# A nanobody against a class II aldolase/adducin domain protein

The target was a class II aldolase/adducin N-terminal domain-containing protein from Acidobacteriota, possibly one domain of a longer chain.

Target sequence: METWTEALRRAELVAVGATLVRRGLVRGREGNLSCRLDARTILLTPRGADKGRLAAPDLVRCRLDEPPPAQASSEALAHLAVYRRCPAAQALVHAHPPDLLALAGRGLVPDPGLLDEGLAIVPVIENVPPLPPGSERLAEACADALARAPVAVLRRHGVFCSGADIWQALQRVEVVELLAGIALSETWRGAEI

Starting nanobody: EVQLVESGGGLVKPGGSLRLSCAASGFTVSDVAMAWFRQAPGKEREFVSAILRGGFTDYADSVKGRFTISRDNAKNSLYLQMNSLRAEDTAVYYCAADVMTWIGGIPKFRIVWGQGTLVTVSS

Here is the predicted structure of the unmutated complex.
């Protein structure tokens, strides 16, 4: 039963990775995904992996009280920091949604209230200032942001979304991208009658 | 309260087919990962097949191409279609769901099991 729980978590990460690629939310070897196995252990995508072709055995076990293994994602420090600070976070997705990045590049963030579902799924969005990818400073900033909100927008980089499971984290990536698309469209329409 | 009730087991000849059903209550089958396991006499319970929230399916190598897992959201039920049955498929089949519960504001997964349904494949 405990071995099936891990096999299931591995299968879910593989499935969500494929979905992220199919939806255009991650390209190439971008992004990374993780989830908790237990109080002290997470599964995390390996460094340099194509998220559309993840293999369940290649997912990396990381302990919260140890440095990440060399094979783990280059963003492992951010994932570990979030799980240490945020017990309610059971899963985390880092993605590169194009409309969200375009909106954030203009200094804007989507209003969750643009859709009824927006407030239910993404009640708060936090901004994280530009910090070096893979750095301890970025990891700490992500943990601070995700302690206050399920979505942390990393200007010029991407987004981190947390969830009670990996599917909720994925849903938040999809919804924040939808909200960003609406915000971009409304801004465009408002400027052109 | 979360409950799973299996049905559809029985006696079948090698090469035959059976369809197992699992009626779920207390949650929506499309919202959770669900699976079939089996336990032959004197053996440990083993994984057969799973279906994830996103519709992805997985199968044990020993059943690939012969078994198909599916869900019916309207009936809130999980199914296992078993074709080309072999004597080695003889086992009690269990339905399982990976259900989230909240403990002190922290979501935790636990596995809920059905009572099992016996499948016997013999000449």
């Amino acid at each position: 039963m405990e071995t099936w729980t891990e096999a299931l978590r591995r299968a879910e990460l593989v499935a969500v990775g494929a979905t992220l690629v199919r939806r255009g939310l991650v390209r190439g070897r971008e992004g990374n995904l993780s989830c908790r196995l237990d109080a002290r252990t997470i599964l995390l995508t390996p460094r340099g992996a194509d998220k559309g072709r993840l293999a369940a055995p290649d997912l990396v076990r990381c302990r919260l009280d140890e440095p990440p293994p060399a094979q783990a994602s280059s963003e492992a420090l951010a994932h570990l920091a979030v799980y240490r600070r945020c017990p309610a976070a059971q899963a985390l997705v880092h993605a590169h949604p194009p409309d969200l990045l375009a909106l954030a590049g203009r200094g804007l963030v989507p209003d969750p209230g643009l859709l009824d579902e927006g407030l239910a799924i993404v009640p708060v969005i936090e901004n994280v200032p530009p910090l070096p990818p893979g750095s301890e400073r970025l990891a700490e900033a992500c943990a601070d942001a995700l302690a206050r909100a399920p979505v942390a927008v990393l200007r010029r980089h991407g987004v981190f979304c947390s969830g009670a499971d990996i599917w909720q984290a994925l849903q938040r990536v999809e919804v924040v991208e939808l909200l960003a698309g609406i915000a971009l469209s409304e801004t465009w329409r408002g400027a052109e009658i | 309260e979360v409950q799973l009730v299996e049905s559809g087991g029985g006696l079948v000849k090698p090469g035959g087919s059976l369809r197992l059903s699992c009626a779920a209550s207390g949650f929506t089958v499309s919202d959770v990962a669900m699976a079939w396991f089996r336990q032959a006499p004197g053996k440990e319970r083993e994984f057969v097949s799973a279906i994830l929230r996103g519709g992805f399916t997985d199968y044990a190598d020993s059943v690939k191409g012969r078994f198909t897992i599916s869900r019916d959201n309207a009936k809130n039920s999980l199914y296992l279609q078993m074709n080309s049955l072999r004597a080695e498929d003889t086992a009690v089949y269990y339905c399982a769901a990976d259900v989230m519960t909240w403990i002190g504001g922290i979501p935790k997964f636990r596995i809920v099991w059905g009572q099992g349904t016996l499948v016997t494949v013999s000449s």

Numbering ran sequentially along each chain, not by an antibody scheme. The target's site was mostly helical: one helix presented Trp4, Leu8, Arg9, Ala11, Glu12, Ala15 and Arg23, and another Trp167, Leu170 and Glu174. Loops added Met1, Pro87, Ala88, Ala164 and Asp165, and a strand added Gln90.

Each variant was built on the best design so far, called the working design, and compared with it. Structures and binding effects were computed rather than measured, and may be mistaken.

## CDR2 against the helices, CDR3 along the loops

Valine in place of the binder's Leu52 was predicted to be a large regression from the working design. This CDR2 leucine had rested against the target's Ala11, Glu12 and Trp167, spanning both helices. The variant gave no reliable pose, so it could only be inferred that the shorter valine failed to reach across.

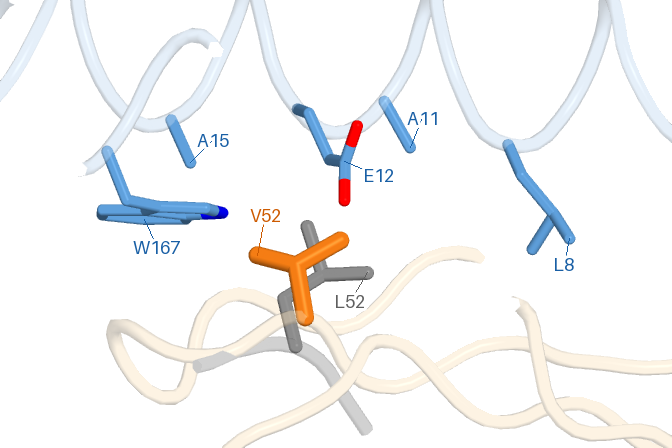
Valine (orange) in place of Leu52 (gray), with the target's Leu8, Ala11, Glu12, Ala15 and Trp167 in blue. Each close-up shows one of several predicted models, with close polar atoms joined by dashes; the text goes by what most predictions agree on, which may be fewer bonds.

With tyrosine in place of Leu52, modelled binding was judged far worse. Again the nanobody could not be placed with confidence. Since a smaller and a larger side chain had both fared badly, the space beside the target's Ala11 and Trp167 seemed to select for shape.

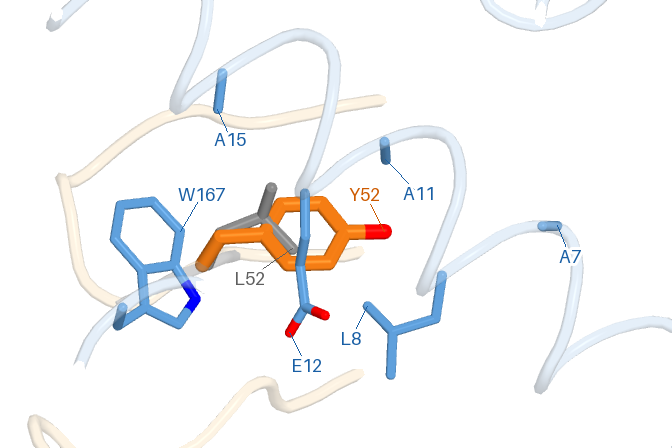
Tyrosine in place of Leu52, overlaid on the earlier pose near the target's Ala11, Glu12 and Trp167.

Leucine in place of Pro107 made the binder far inferior to the working design in predicted binding. This CDR3 proline had lain against the target's Ala88, Gln90 and Ala164, and no dependable pose emerged without it. Proline restricts the backbone, so it may have shaped the loop as well as filling that spot.

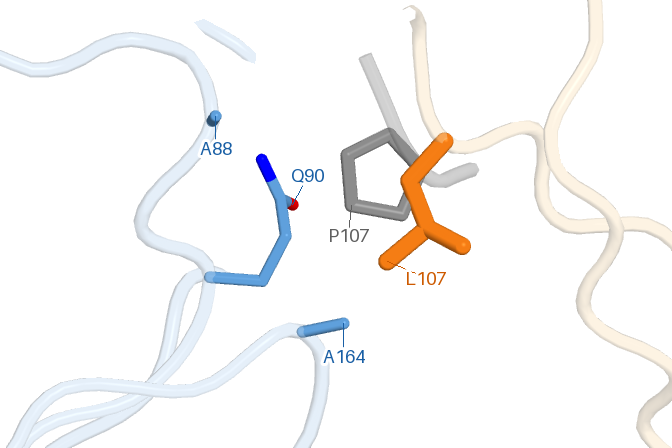
Leucine in place of Pro107, overlaid on the earlier pose near the target's Ala88, Gln90 and Ala164.

With phenylalanine in place of Leu52 and isoleucine in place of Asp98, computed binding went down. Asp98, in CDR3, had touched the target's Trp4 and Leu8 and formed a salt bridge with Arg9, though it lay near the like-charged Glu12. Isoleucine could not keep that bridge, and phenylalanine may have fitted poorly where leucine had been. The pose was uncertain, and neither substitution could be blamed alone.

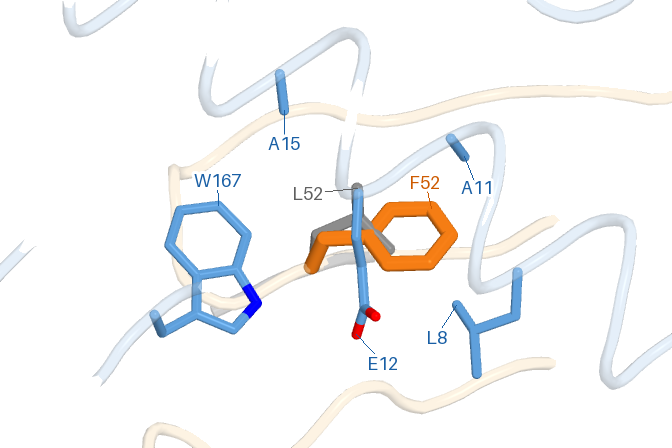
Phenylalanine in place of Leu52, overlaid on the earlier pose near the target's Ala11, Glu12 and Trp167.

## The target's charged patch: Arg9, Glu12 and Asp165

Arginine in place of Phe109 was predicted to give a better binder than the working design. The CDR3 phenylalanine had leaned on the target's Arg9 and Asp165, a neutral ring among charges. Arginine formed a salt bridge with the target's Glu12, which apparently outweighed its closeness to the positive Arg9. The substitution was carried forward.

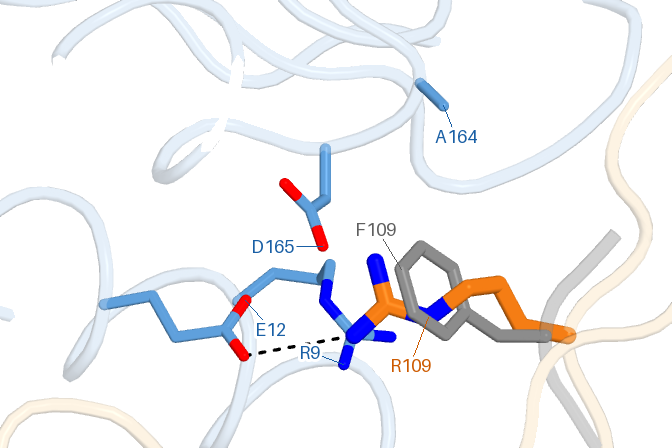
Arginine in place of Phe109, with the target's Arg9, Glu12, Ala164 and Asp165.

Glutamine in place of Arg53 was a predicted improvement on the working design. By then this CDR2 arginine had lost its original salt bridge to the target's Asp165 and simply lay against Trp167, as glutamine also did. Meanwhile the binder's Arg109 gained a bridge to Asp165, perhaps because a competing positive charge had gone. Gln53 was kept.

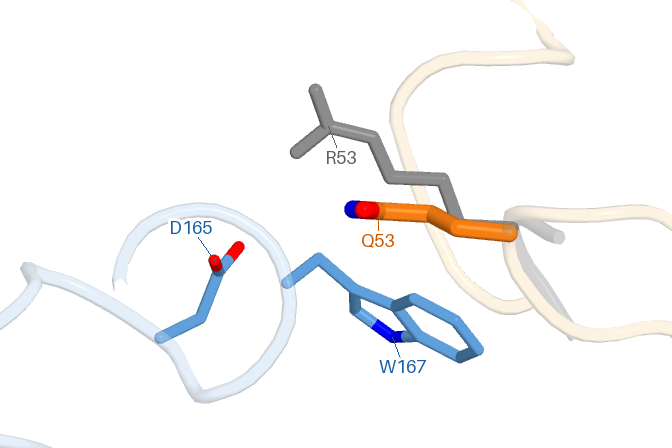
Glutamine in place of Arg53, with the target's Asp165 and Trp167.

The variant with glutamine in place of Arg109 was judged far worse in modelled binding. Arginine had paired with the target's Glu12 and Asp165, and the neutral amide yielded no trustworthy pose. Lost charge was a plausible but partial explanation, since the neutral phenylalanine had earlier supported a pose, perhaps through its broader surface.

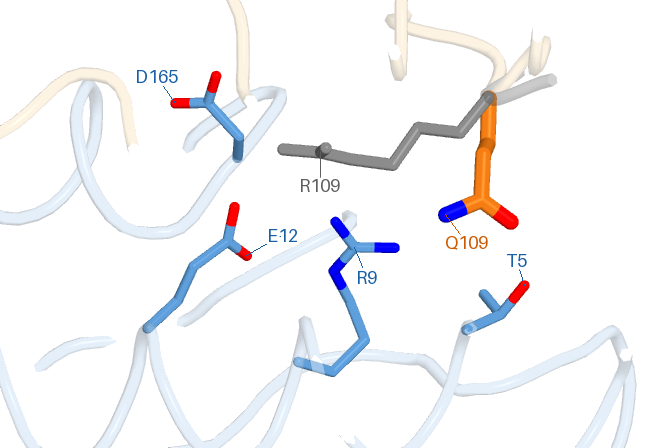
Glutamine in place of Arg109, overlaid on the earlier pose near the target's Arg9, Glu12 and Asp165.

Tryptophan in place of both Ala35 and Arg109 left expected binding far inferior to that of the working design. The small Ala35, in CDR1, had sat against the target's Trp4, where a bulky ring might not fit, and tryptophan could not reproduce the salt bridges of Arg109. No pose was reliable, and the two effects could not be separated.

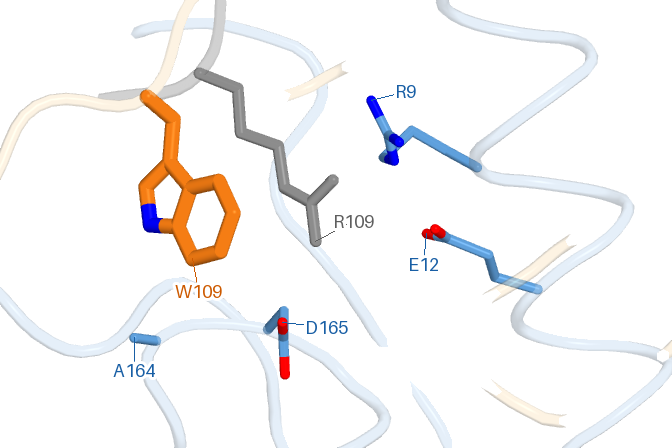
Tryptophan in place of Arg109, overlaid on the earlier pose near the target's Arg9, Glu12 and Asp165.

## Around the target's Trp167 and Leu8

With arginine in place of Gly54 and glutamate in place of Asp98, predicted binding went up. Gly54, in CDR2, had made no lasting contact. Arginine reached along the target's Trp167 and Leu170 to a salt bridge with Glu174, despite the nearby Arg23, a good use of its long hydrocarbon stem and charged tip. Glu98 behaved like the aspartate, touching the target's Leu8 and pairing with Arg9 near Glu12.

Elsewhere, the binder's Gln53 gained a hydrogen bond to the target's Trp167, while Arg109 lost its bridge to Asp165. The new contacts pointed toward Arg54, but neither substitution was tried alone. Both were carried forward.

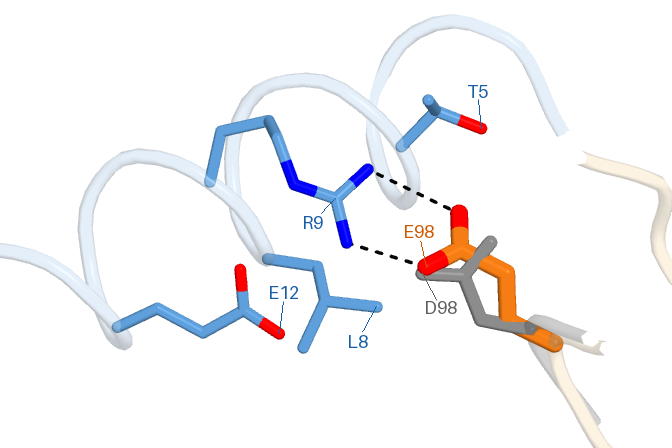
Glutamate in place of Asp98, with the target's Thr5, Leu8, Arg9 and Glu12.

Phenylalanine in place of Trp102, with tyrosine in place of Ile111, gave a binder expected to be on par with the working design. These CDR3 positions still met the target's Ala164 and Trp4, respectively, suggesting some freedom in which large side chain covered each. Neither substitution was kept.

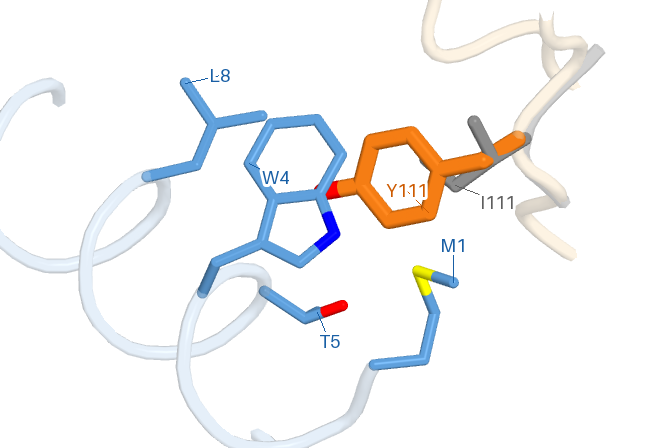
Tyrosine in place of Ile111, with the target's Met1, Trp4, Thr5 and Leu8.

Lysine in place of Gln53 brought essentially no predicted change. Lysine stayed against the target's Trp167 but exchanged the hydrogen bond for a salt bridge with Asp165. The trade appeared roughly even, and Gln53 remained.

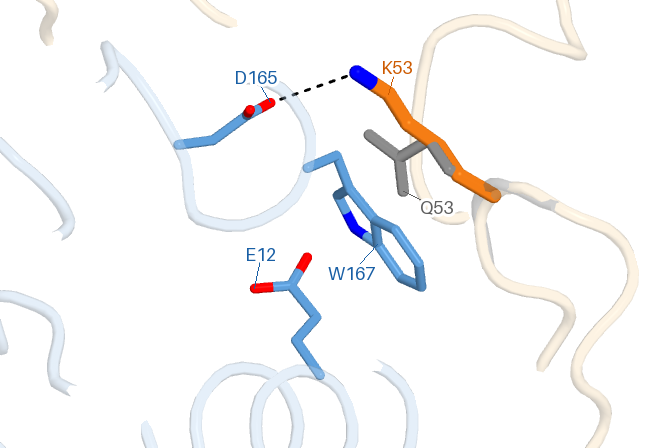
Lysine in place of Gln53, with the target's Glu12, Asp165 and Trp167.

The variant with valine in place of Gln53 and glutamine in place of Glu98 was judged far worse in computed binding. Valine's side chain could not hydrogen-bond to the target's Trp167, and glutamine lacked the charge to pair with Arg9. Either loss might have mattered, and there was no credible pose to examine.

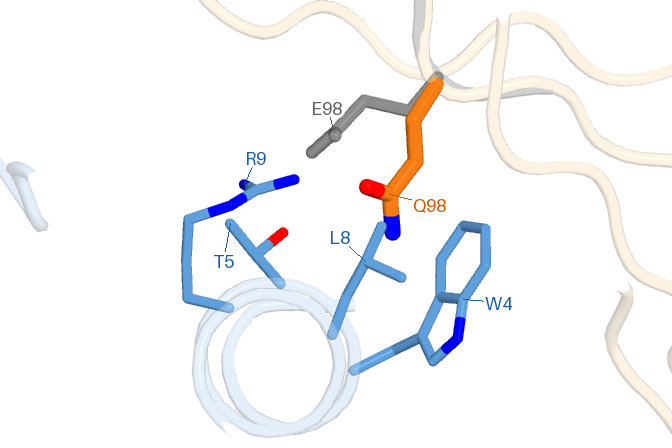
Glutamine in place of Glu98, overlaid on the earlier pose near the target's Trp4, Leu8 and Arg9.

## The target's Ala164 loop and the adjoining helices

Glutamine in place of Met100 left predicted binding level with that of the working design. The CDR3 methionine had nestled against the target's Ala164 and Asp165, whereas glutamine hydrogen-bonded to the backbone of Ala164. A polar contact seemed able to stand in for packing here, but Met100 was retained.

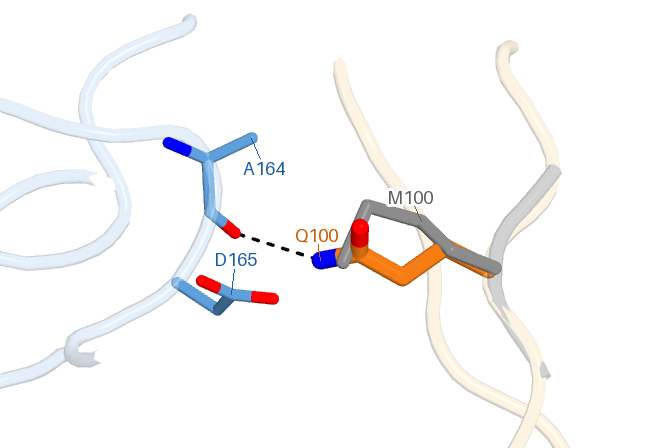
Glutamine in place of Met100, with the target's Ala164 and Asp165.

With tyrosine in place of Glu98, modelled binding fell steeply. Tyrosine still touched the target's Leu8, but the salt bridge to Arg9 disappeared and the nanobody shifted. The binder's Ala35, Arg54 and Arg109 came away from the target's Trp4, Leu170 and Arg9, respectively. This suggested that the acid helped position the whole interface, in keeping with both earlier variants that had removed it.

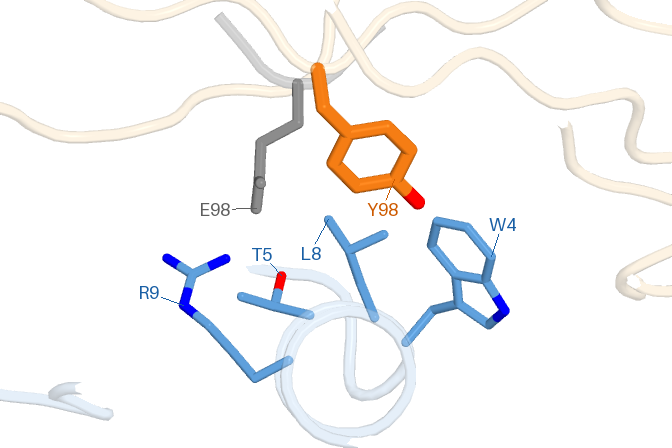
Tyrosine in place of Glu98, with the target's Trp4, Thr5, Leu8 and Arg9.

Aspartate in place of Gly55, with phenylalanine in place of Arg109, was predicted to bind about as well as the working design. Position 55, in CDR2, made no consistent contact either way. Phe109 only grazed the target's Ala164 and Asp165, and the binder's Gln53 lost its hydrogen bond to Trp167. By this stage Arg109 had been lying against the target's Arg9 without its earlier salt bridges, so replacing it may have cost little, though Asp55 could have compensated. Neither substitution was adopted.

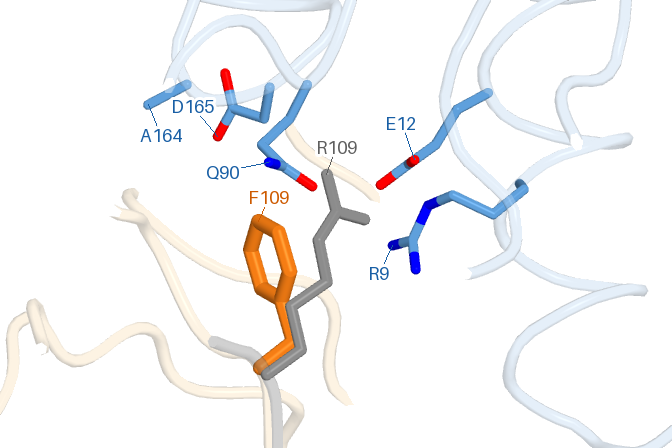
Phenylalanine in place of Arg109, with the target's Arg9, Glu12, Ala164 and Asp165.

Tryptophan in place of Arg54 was a predicted regression from the working design. The ring settled against the target's Ala11, Glu12 and Trp167, giving up Leu170 and the salt bridge to Glu174. Aromatic packing apparently did not repay the loss of arginine's reach and charge.

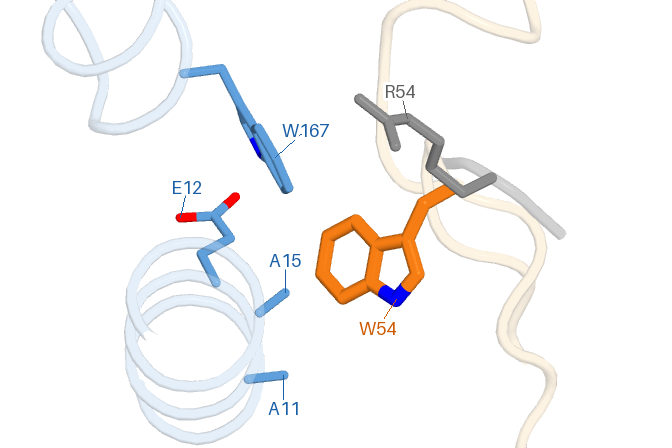
Tryptophan in place of Arg54, with the earlier binder overlaid on the new pose near the target's Ala11, Glu12, Ala15 and Trp167.

## The interface as a whole

The best design carried Gln53, Arg54, Glu98 and Arg109. It was predicted to bind far better than the starting nanobody, and its interface was modelled with confidence.

Final nanobody: EVQLVESGGGLVKPGGSLRLSCAASGFTVSDVAMAWFRQAPGKEREFVSAILQRGFTDYADSVKGRFTISRDNAKNSLYLQMNSLRAEDTAVYYCAAEVMTWIGGIPKRRIVWGQGTLVTVSS

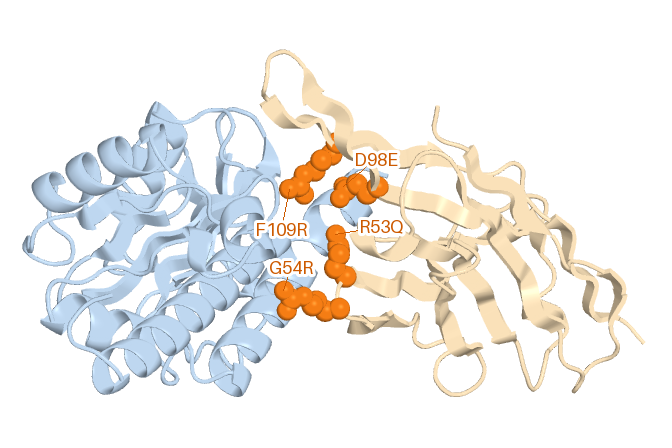
The final complex, with the target pale blue, the binder pale orange and the side chains that differ from the start as orange spheres.

The predictions favored a binder with leucine at 52 between the target's helices, proline at 107 against Ala88, Gln90 and Ala164, and an acid at 98 paired with Arg9. Beside the target's Trp167, they favored arginine at 54, reaching Glu174, and glutamine or lysine at 53. Arginine at 109 helped when introduced, though phenylalanine later matched it when combined with Asp55. Binder positions 100, 102 and 111 were more permissive, accepting glutamine at the first and phenylalanine with tyrosine at the other two.

The substitutions to avoid, as modelled, were valine or tyrosine at 52, leucine at 107, glutamine at 109 and tryptophan at 54. Phenylalanine at 52, valine at 53 and tryptophan at 35 or 109 were suspect but had been tried only in pairs. Every variant that gave up the negative charge at 98 was predicted to bind more weakly.